# Varying a minibinder against Mytilus Toll-like receptor 4

The target was Toll-like receptor 4 from Mytilus, possibly a single domain of it.

Target sequence: MKGAYGYHRLETEDHYQFDAFVSYADSDRHFPKDEMVDYLEKQKNFRLCIHHRDFIAGFGIAENITNAIHNSRKVVCVLSEDFLKSEWCLYEFNITLIEKTVARQGQDMIIMLRLGRINMKNIPTEIMYILKEDTYIEYPENEEDRGIFWEDLAESLAS

Starting binder, 65 residues: MITKEELKDLIDHTAKQLIYLFAYIFNNPDSPEVDEVKKIYKSNFKLFLKLEEKLKELEEEEAKQ

Backbone model:
Amino acid sequence: MKGAYGYHRLETEDHYQFDAFVSYADSDRHFPKDEMVDYLEKQKNFRLCIHHRDFIAGFGIAENITNAIHNSRKVVCVLSEDFLKSEWCLYEFNITLIEKTVARQGQDMIIMLRLGRINMKNIPTEIMYILKEDTYIEYPENEEDRGIFWEDLAESLAS
Amino acid sequence: MITKEELKDLIDHTAKQLIYLFAYIFNNPDSPEVDEVKKIYKSNFKLFLKLEEKLKELEEEEAKQ
């Protein structure tokens, strides 16, 4: 309704280091690293955590992922067929569900982005649980529709 | 009947177990034991989801009152 310009400019003053942790399959890496950074970080000043192998040296990557999710206000899941085939992405999603339940007391903090076609029969129960409560935001293949997509995503991040 | 506090404690315990099992699986993907640990993980995650669902039901009942 009032998805006003201010939503995508709000800086949260809470305890979160990032506005969003972005979970994605490696094959989709150009989307968060290029498109999301260009629009959400550079143009809208959101703080994104785009996980990388360069987490804190000396700690296990599992601990780094858990900490990154805990320090992010939202989690954006770039849901694709490759995401669903990635055992790693599914573990990250499970960690996100644990964070939502334990640290966020069930508050909605998960944003689902759909890249491409997804076979609904192959969706794990834990992801279907989230999809039943919330709609996902579709990334349009048509460039002319992408402005609306980015506005919707920024509005979800700001809320 | 389980109290909301007892349920939260059980959820916290199950979550700690899941994080520990996740760290093992991630750090030891080629271990001969990893498939067994994955089975334990899956079982505990199913329990976690059931406990979370129960907590949500209790909180929704309280909100109606």
């Amino acid at each position: 309704m009032k998805g006003a310009y201010g939503y995508h400019r709000l800086e949260t003053e809470d305890h979160y280091q990032f506005d969003a942790f972005v979970s994605y399959a490696d094959s989709d890496r150009h989307f968060p690293k290029d498109e999301m950074v260009d629009y959400l970080e550079k143009q809208k000043n959101f703080r994104l955590c785009i996980h990388h192998r360069d987490f804190i040296a000396g700690f296990g990557i599992a601990e780094n992922i858990t900490n990154a999710i805990h320090n992010s206000r939202k989690v954006v899941c770039v849901l694709s067929e490759d995401f669903l085939k990635s055992e790693w992405c599914l573990y990250e999603f499970n960690i996100t569900l644990i964070e939502k339940t334990v640290a966020r007391q069930g508050q909605d903090m998960i944003i689902m982005l759909r890249l491409g076609r997804i076979n609904m029969k192959n969706i794990p129960t834990e992801i279907m649980y989230i999809l039943k409560e919330d709609t996902y935001i579709e990334y349009p293949e048509n460039e002319e529709d992408r402005g609306i997509f980015w506005e919707d995503l920024a509005e979800s991040l700001a809320s | 009947m389980i109290t909301k506090e007892e349920l939260k404690d059980l959820i916290d315990h199950t979550a700690k177990q899941l994080i520990y099992l996740f760290a093992y699986i991630f750090n030891n993907p080629d271990s001969p034991e990893v498939d067994e640990v994955k089975k334990i993980y899956k079982s505990n995650f199913k329990l976690f989801l059931k406990l979370e669902e129960k907590l949500k039901e209790l909180e929704e009942e309280e909100a109606k009152q």

All structures and outcomes described here are computed predictions, and none was verified by measurement.

## 1. F22L+F48Y

F22L+F48Y was predicted to weaken affinity greatly. In the starting binder, Phe22 on the first helix lay against target Ala62, Trp88, Tyr91 and Ile95, while Phe48 on the second met target Ile98 and Thr101. The variant yielded no reliable bound arrangement, and neither replacement could be blamed alone. The start remained the working design.

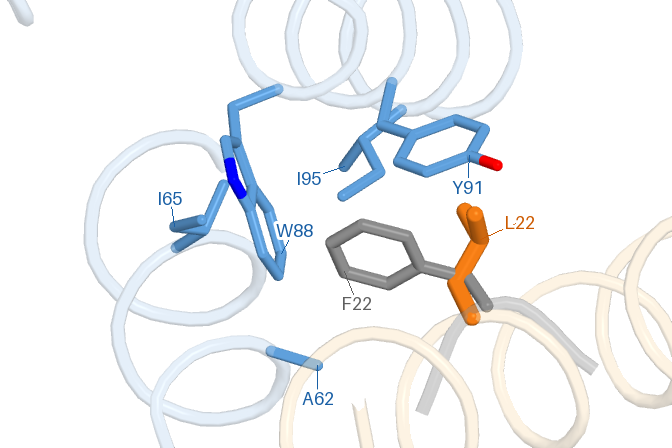
F22L beside target Ala62, Ile65, Trp88, Tyr91 and Ile95, with the old side chain gray, the new one orange and target residues blue. The close-ups each come from a single predicted structure, whose polar contacts are dashed; some don't hold up in repeat predictions, and the text doesn't count them.

## 2. F26L+F45R

Judged against the working design, F26L+F45R conferred much poorer predicted binding. Binder Phe26 had touched target Ile61, Ala62 and Trp88, and binder Phe45 had covered target Asn94, Leu97, Ile98 and Glu126. The variant could not be placed with confidence and was dropped. Removing two rings and bringing a charge to a partly nonpolar patch may both have contributed.

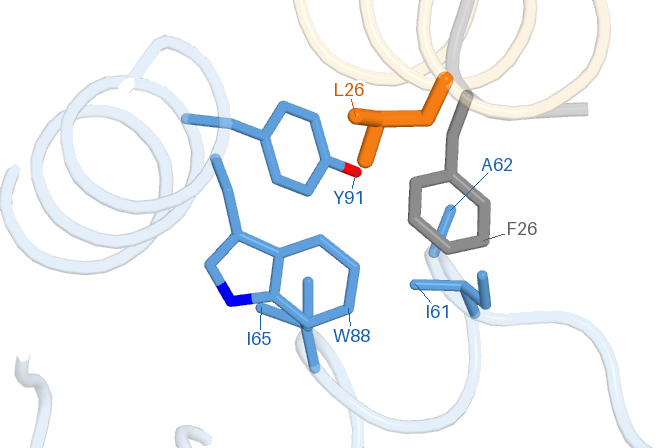
F26L with target Ile61, Ala62, Ile65, Trp88 and Tyr91.

## 3. L49V

Under L49V, the modelled interaction was strongly disfavoured. Binder Leu49 had only grazed target Leu97 and Glu126, yet valine left no dependable complex. Such light contacts did not explain the loss, although valine's branching near the backbone may have unsettled the second helix. Leucine stayed.

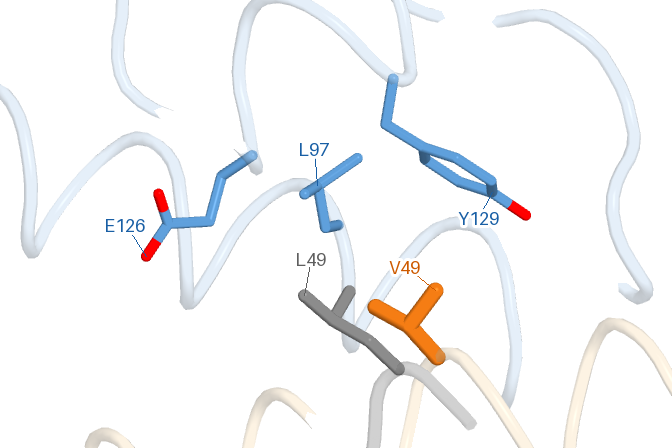
L49V with target Leu97, Glu126 and Tyr129.

## 4. F45M

F45M rendered the binder stickier in the prediction. Binder Met45 kept the ring's contacts with target Asn94, Leu97 and Glu126 but gave up Ile98, while binder Leu49 and Glu52 both reached target Tyr129. The slimmer, flexible side chain perhaps let this end of the second helix settle more closely. This variant became the working design.

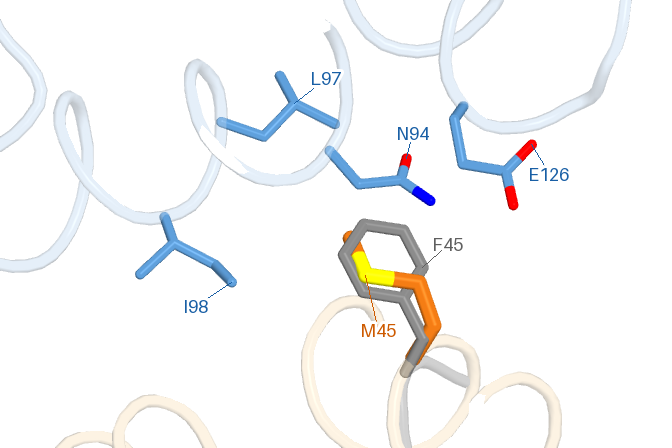
F45M with target Asn94, Leu97, Ile98 and Glu126.

## 5. F48Y

F48Y alone sharply weakened predicted affinity and was not kept. Binder Tyr48 still met target Ile98 and Thr101 and added a hydrogen bond to the latter. Elsewhere, binder Phe26 gained target Ile65 and binder Tyr41 pressed against target Asn94, but binder Glu52 lost target Tyr129. These contacts hardly accounted for so large a fall. The site may have had little tolerance for anything bulkier or more polar than phenylalanine.

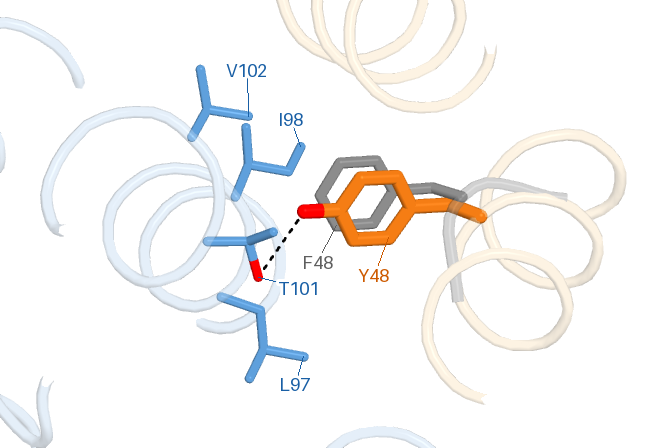
F48Y with target Leu97, Ile98, Thr101 and Val102.

## 6. F26L

Compared with the working design, F26L conferred diminished computed binding and was set aside. Binder Leu26 touched the same target residues as phenylalanine: Ile61, Ala62 and Trp88. With the partners unchanged, the cause was uncertain, but the shorter, branched side chain may have filled the space less well.

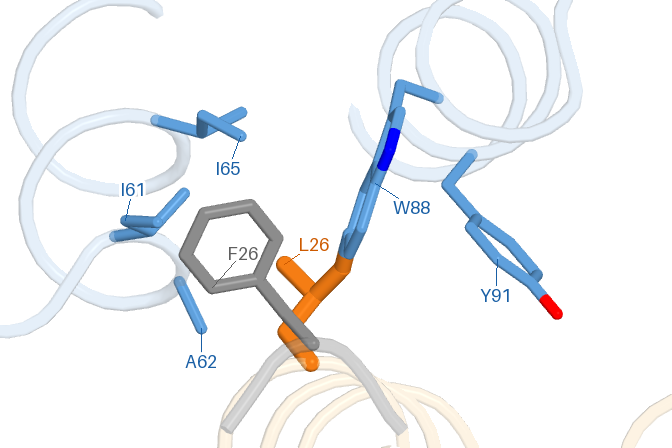
F26L among target Ile61, Ala62, Ile65, Trp88 and Tyr91.

## 7. F26M

With F26M, the predicted interaction was favoured. Binder Met26 retained target Ile61, Ala62 and Trp88 and also reached Tyr91, although binder Leu49 slipped off target Tyr129. A long, unbranched side chain could plausibly follow this nonpolar surface better than a rigid ring or a forked leucine. The working design now carried F45M+F26M.

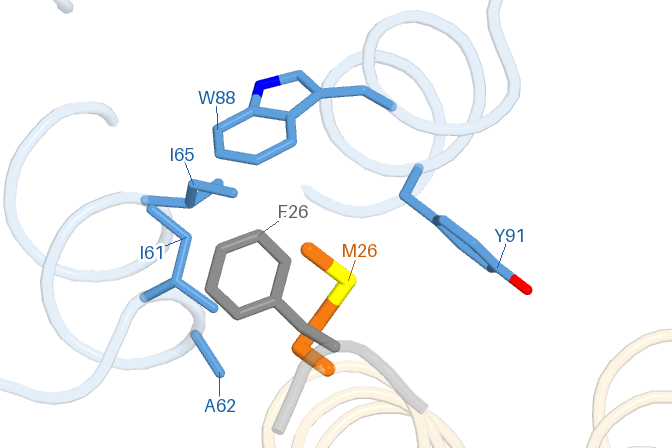
F26M with target Ile61, Ala62, Ile65, Trp88 and Tyr91.

## 8. M45A+F48W

M45A+F48W made the modelled binder far less sticky and was discarded. Binder Met45 had rested on target Asn94 and Glu126, whereas alanine merely brushed Asn94. Binder Trp48 added target Leu97 to the existing Ile98 and Thr101 contacts. The first helix gained contacts at target Ile98 and Ile61, but binder Glu52 lost a hydrogen bond to target Tyr129. A gap at binder position 45, crowding at 48, or both could have been responsible.

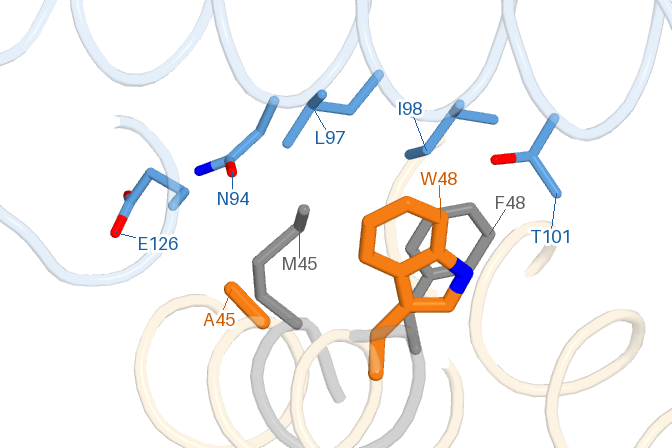
M45A+F48W with target Asn94, Leu97, Ile98, Thr101 and Glu126.

## 9. L49P

L49P was predicted to reduce affinity severely and was not adopted. Binder Leu49 had lain against target Glu126, and with proline no credible bound position emerged. Proline lacks the backbone hydrogen-bond donor that a helix needs. Together with the valine result, this suggested that the position mattered for maintaining the second helix.

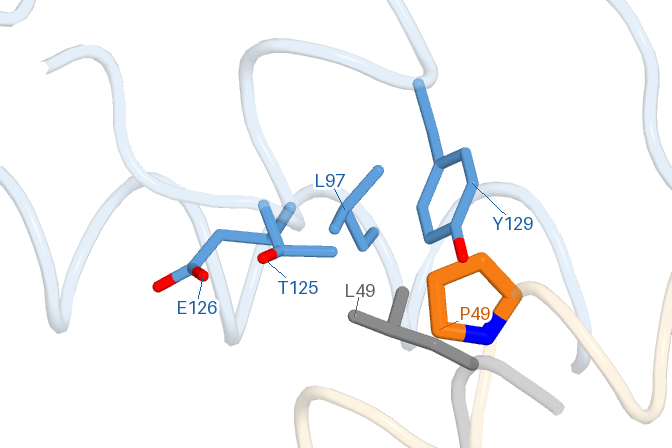
L49P with target Leu97, Thr125, Glu126 and Tyr129.

## 10. M26W

Against the working design, M26W conferred weaker predicted binding. Binder Trp26 kept target Ile61, Ala62 and Trp88 but lost Tyr91, and neighbouring binder Phe22 exchanged target Ile65 for Trp88. The broad ring system probably adapted less well to the site than methionine, which was retained.

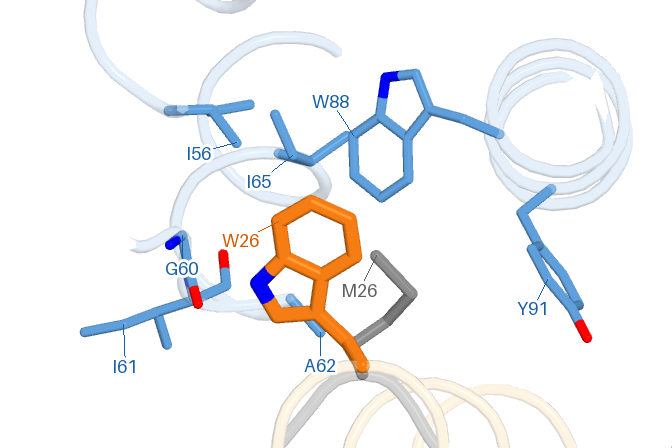
M26W with target Ile56, Gly60, Ile61, Ala62, Ile65, Trp88 and Tyr91.

## 11. F22M+K56M

Under F22M+K56M, the computed interaction was essentially unaffected. Binder Met22 kept target Tyr91 and Ile95, lost Ala62 and Ile65, and gained Asn94. Binder Lys56 had formed a salt bridge with target Glu133, whereas methionine only skimmed target Tyr129. New contacts from binder Ala15 and Ile19 to target Ile98, and from Ile19 to target Ile95, may have offset the losses. Neither replacement was carried forward.

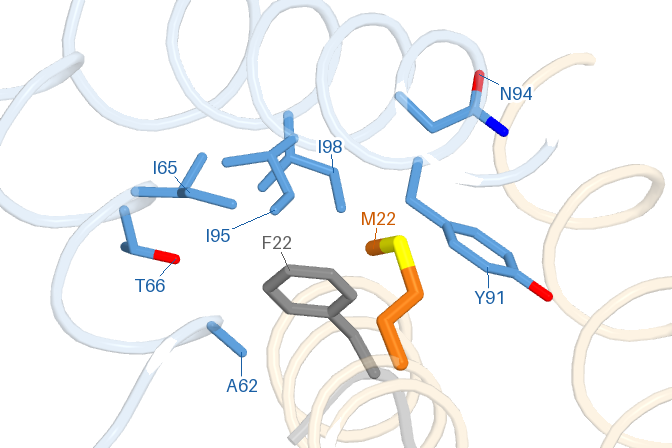
F22M with target Ala62, Ile65, Thr66, Tyr91, Asn94, Ile95 and Ile98.

## 12. I25A+M26Y

I25A+M26Y left the binder much less sticky in the model and was rejected. Shortening binder Ile25 removed its contact with target Tyr91, and binder Tyr26 held only target Ile61 and Trp88, losing Ala62 and Tyr91. Binder Phe22 also lost target Ile65, though binder Ile19 gained target Ile98. Uncovering the target's Tyr91 ring from two positions at once was a plausible cause.

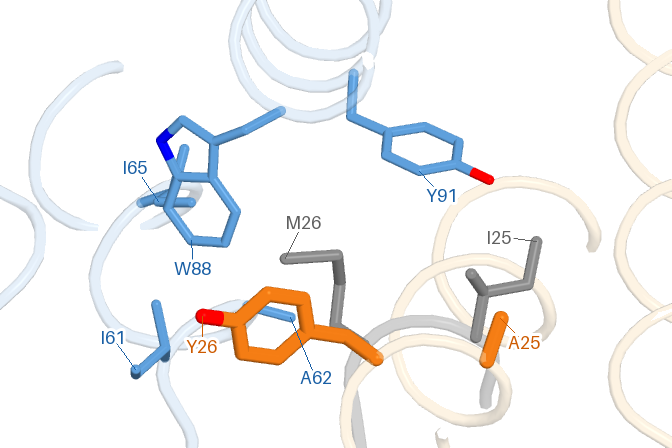
I25A+M26Y with target Ile61, Ala62, Ile65, Trp88 and Tyr91.

## 13. A23K+Y41F

A23K+Y41F improved predicted affinity. Binder Lys23 lay against target Ala62, which alanine had scarcely reached. Binder Phe41 kept target Tyr91 and replaced tyrosine's hydrogen bond to target Asn94 with a packing contact. Binder Ile19, Phe22 and Met45 gained target Ile95, Thr66 and Leu97, respectively, while binder Glu52 lost target Tyr129. Closer nonpolar packing probably outweighed the missing hydrogen bond, though the two replacements were not separated. Both entered the working design.

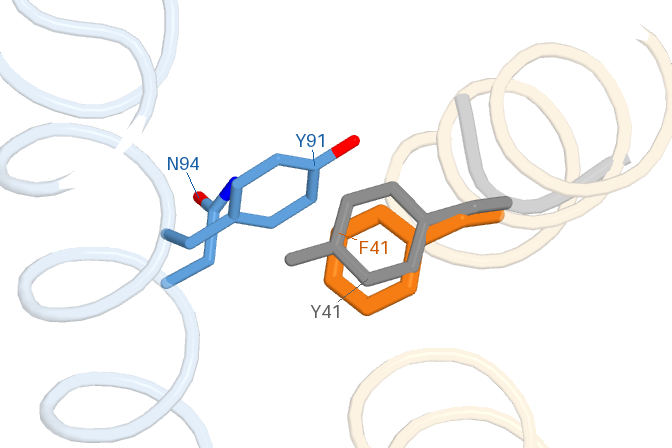
Y41F with target Tyr91 and Asn94.

## 14. I19L+E33D

Relative to the working design, I19L+E33D conferred no appreciable change in predicted binding. Either isomer at binder position 19 touched target Ile95, and neither acid at binder position 33 made a lasting target contact. These conservative replacements were not kept.

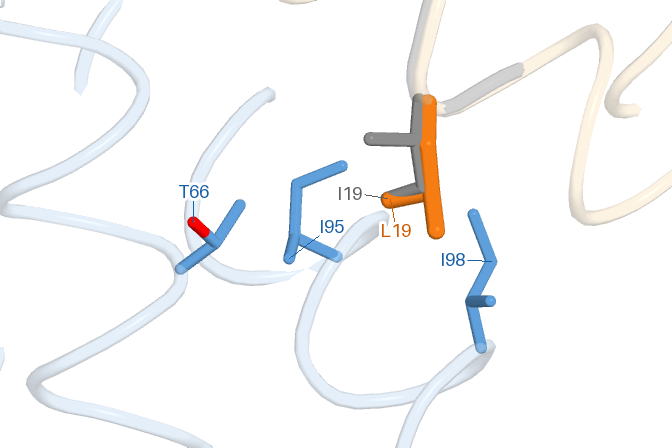
I19L with target Thr66, Ile95 and Ile98.

## 15. N27D+K38I

With N27D+K38I, the modelled interaction was disfavoured. Binder Asn27 had lightly touched target Gly60, Ile61 and Ala62, and binder Lys38 had formed a salt bridge with target Glu87. Neither new residue held a steady contact, and the binder sat differently on the target. The charge pair may have helped to orient it, but the effect of N27D could not be excluded. The working design was unchanged.

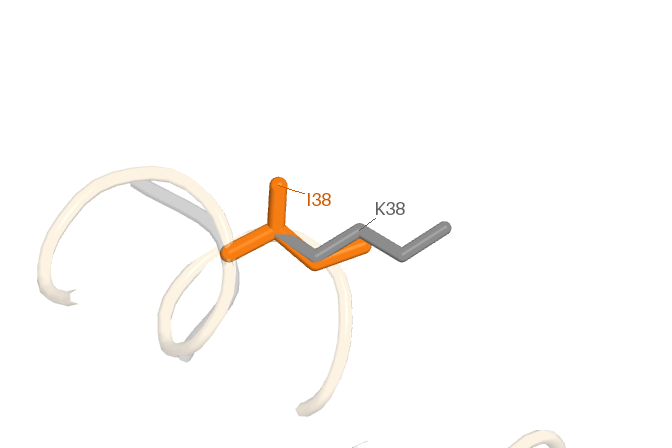
K38I with the old binder overlaid on the new pose and no target residue near enough to be drawn.

## 16. I19L

I19L alone rendered the binder about as sticky as before in the prediction. Binder Leu19 again met target Ile95, suggesting that this contact was indifferent to where the side chain branched. Isoleucine stayed.

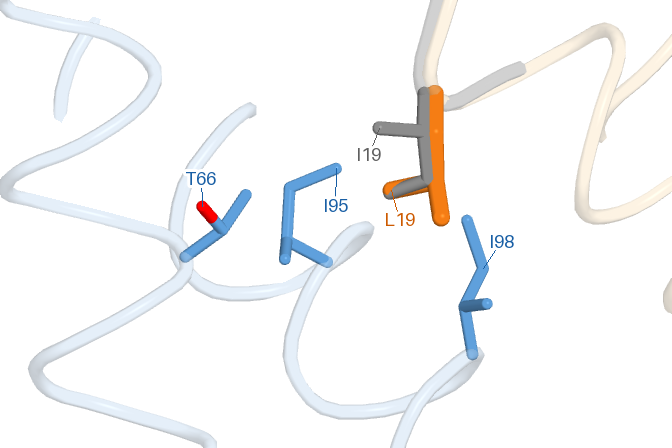
I19L beside target Thr66, Ile95 and Ile98.

## 17. E36K

E36K left predicted affinity about as it was and was not retained. Neither glutamate nor lysine at binder position 36 engaged the target consistently, which probably explained why reversing the charge mattered so little.

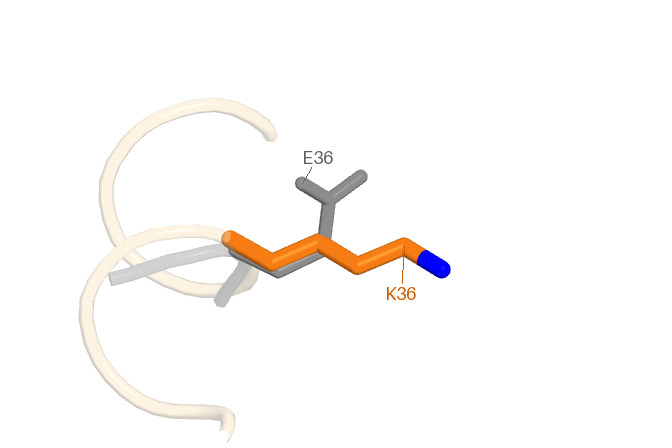
E36K, with no target residue close enough to be drawn.

## 18. D12M

Judged against the working design, D12M conferred little change in computed binding. Binder Asp12 had just reached target Val102, and methionine made fuller contact with it. This patch was perhaps too peripheral to matter, and the replacement was not taken up.

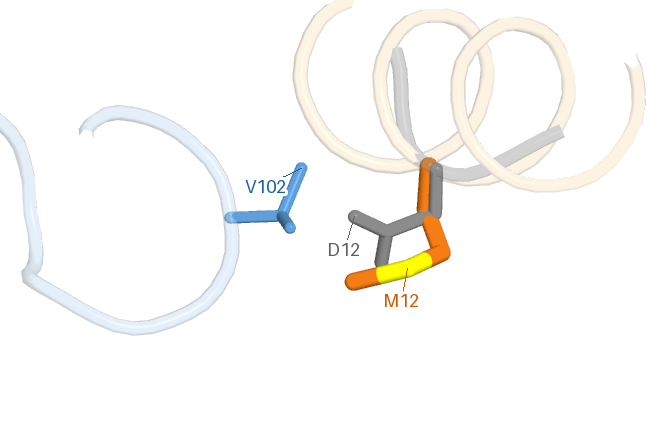
D12M with target Val102.

## What the predictions favoured

The best design carried A23K+F26M+Y41F+F45M. It was predicted to bind far better than the start, with a confidently modelled interface.

Final binder: MITKEELKDLIDHTAKQLIYLFKYIMNNPDSPEVDEVKKIFKSNMKLFLKLEEKLKELEEEEAKQ

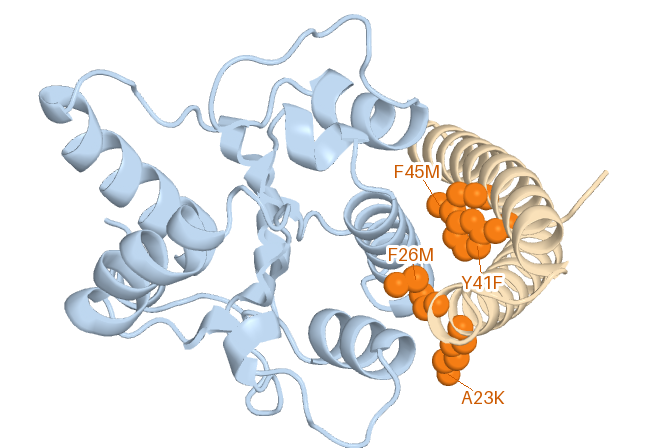
The final complex, with the target pale blue, the binder pale orange and side chains that differ from the start as orange spheres.

The predictions favoured two intact helices presenting nonpolar side chains to a largely helical target surface. On the binder's first helix, Phe22 spanned target Ala62, Ile65, Thr66, Tyr91 and Ile95, and Met26 covered target Ile61, Ala62 and Trp88. Aliphatic binder residues at 18, 19 and 25 met target Ile98, Ile95 and Tyr91, respectively, and binder Lys23 rested on target Ala62.

On the binder's second helix, Phe41 met target Tyr91 and Asn94, Met45 covered target Asn94, Leu97 and Ile98, and Phe48 lay against target Ile98, Thr101 and Val102. Binder Leu49 and Glu52 touched target Tyr129 and Thr101, respectively, while binder Lys38 supplied a positive charge for target Glu87.

The clearest preferences were for flexible methionine at binder positions 26 and 45, phenylalanine at 48 and helix-friendly leucine at 49. The predictions argued against leucine or tryptophan at 26, tyrosine at 48, and valine or proline at 49. Paired replacements suggested, less firmly, avoiding alanine at 25 or 45, arginine at 45, tryptophan at 48 and loss of the charge at 38. The changes tried at binder positions 12, 19, 33 and 36 made little difference, and an extra contact or hydrogen bond did not by itself ensure better predicted binding.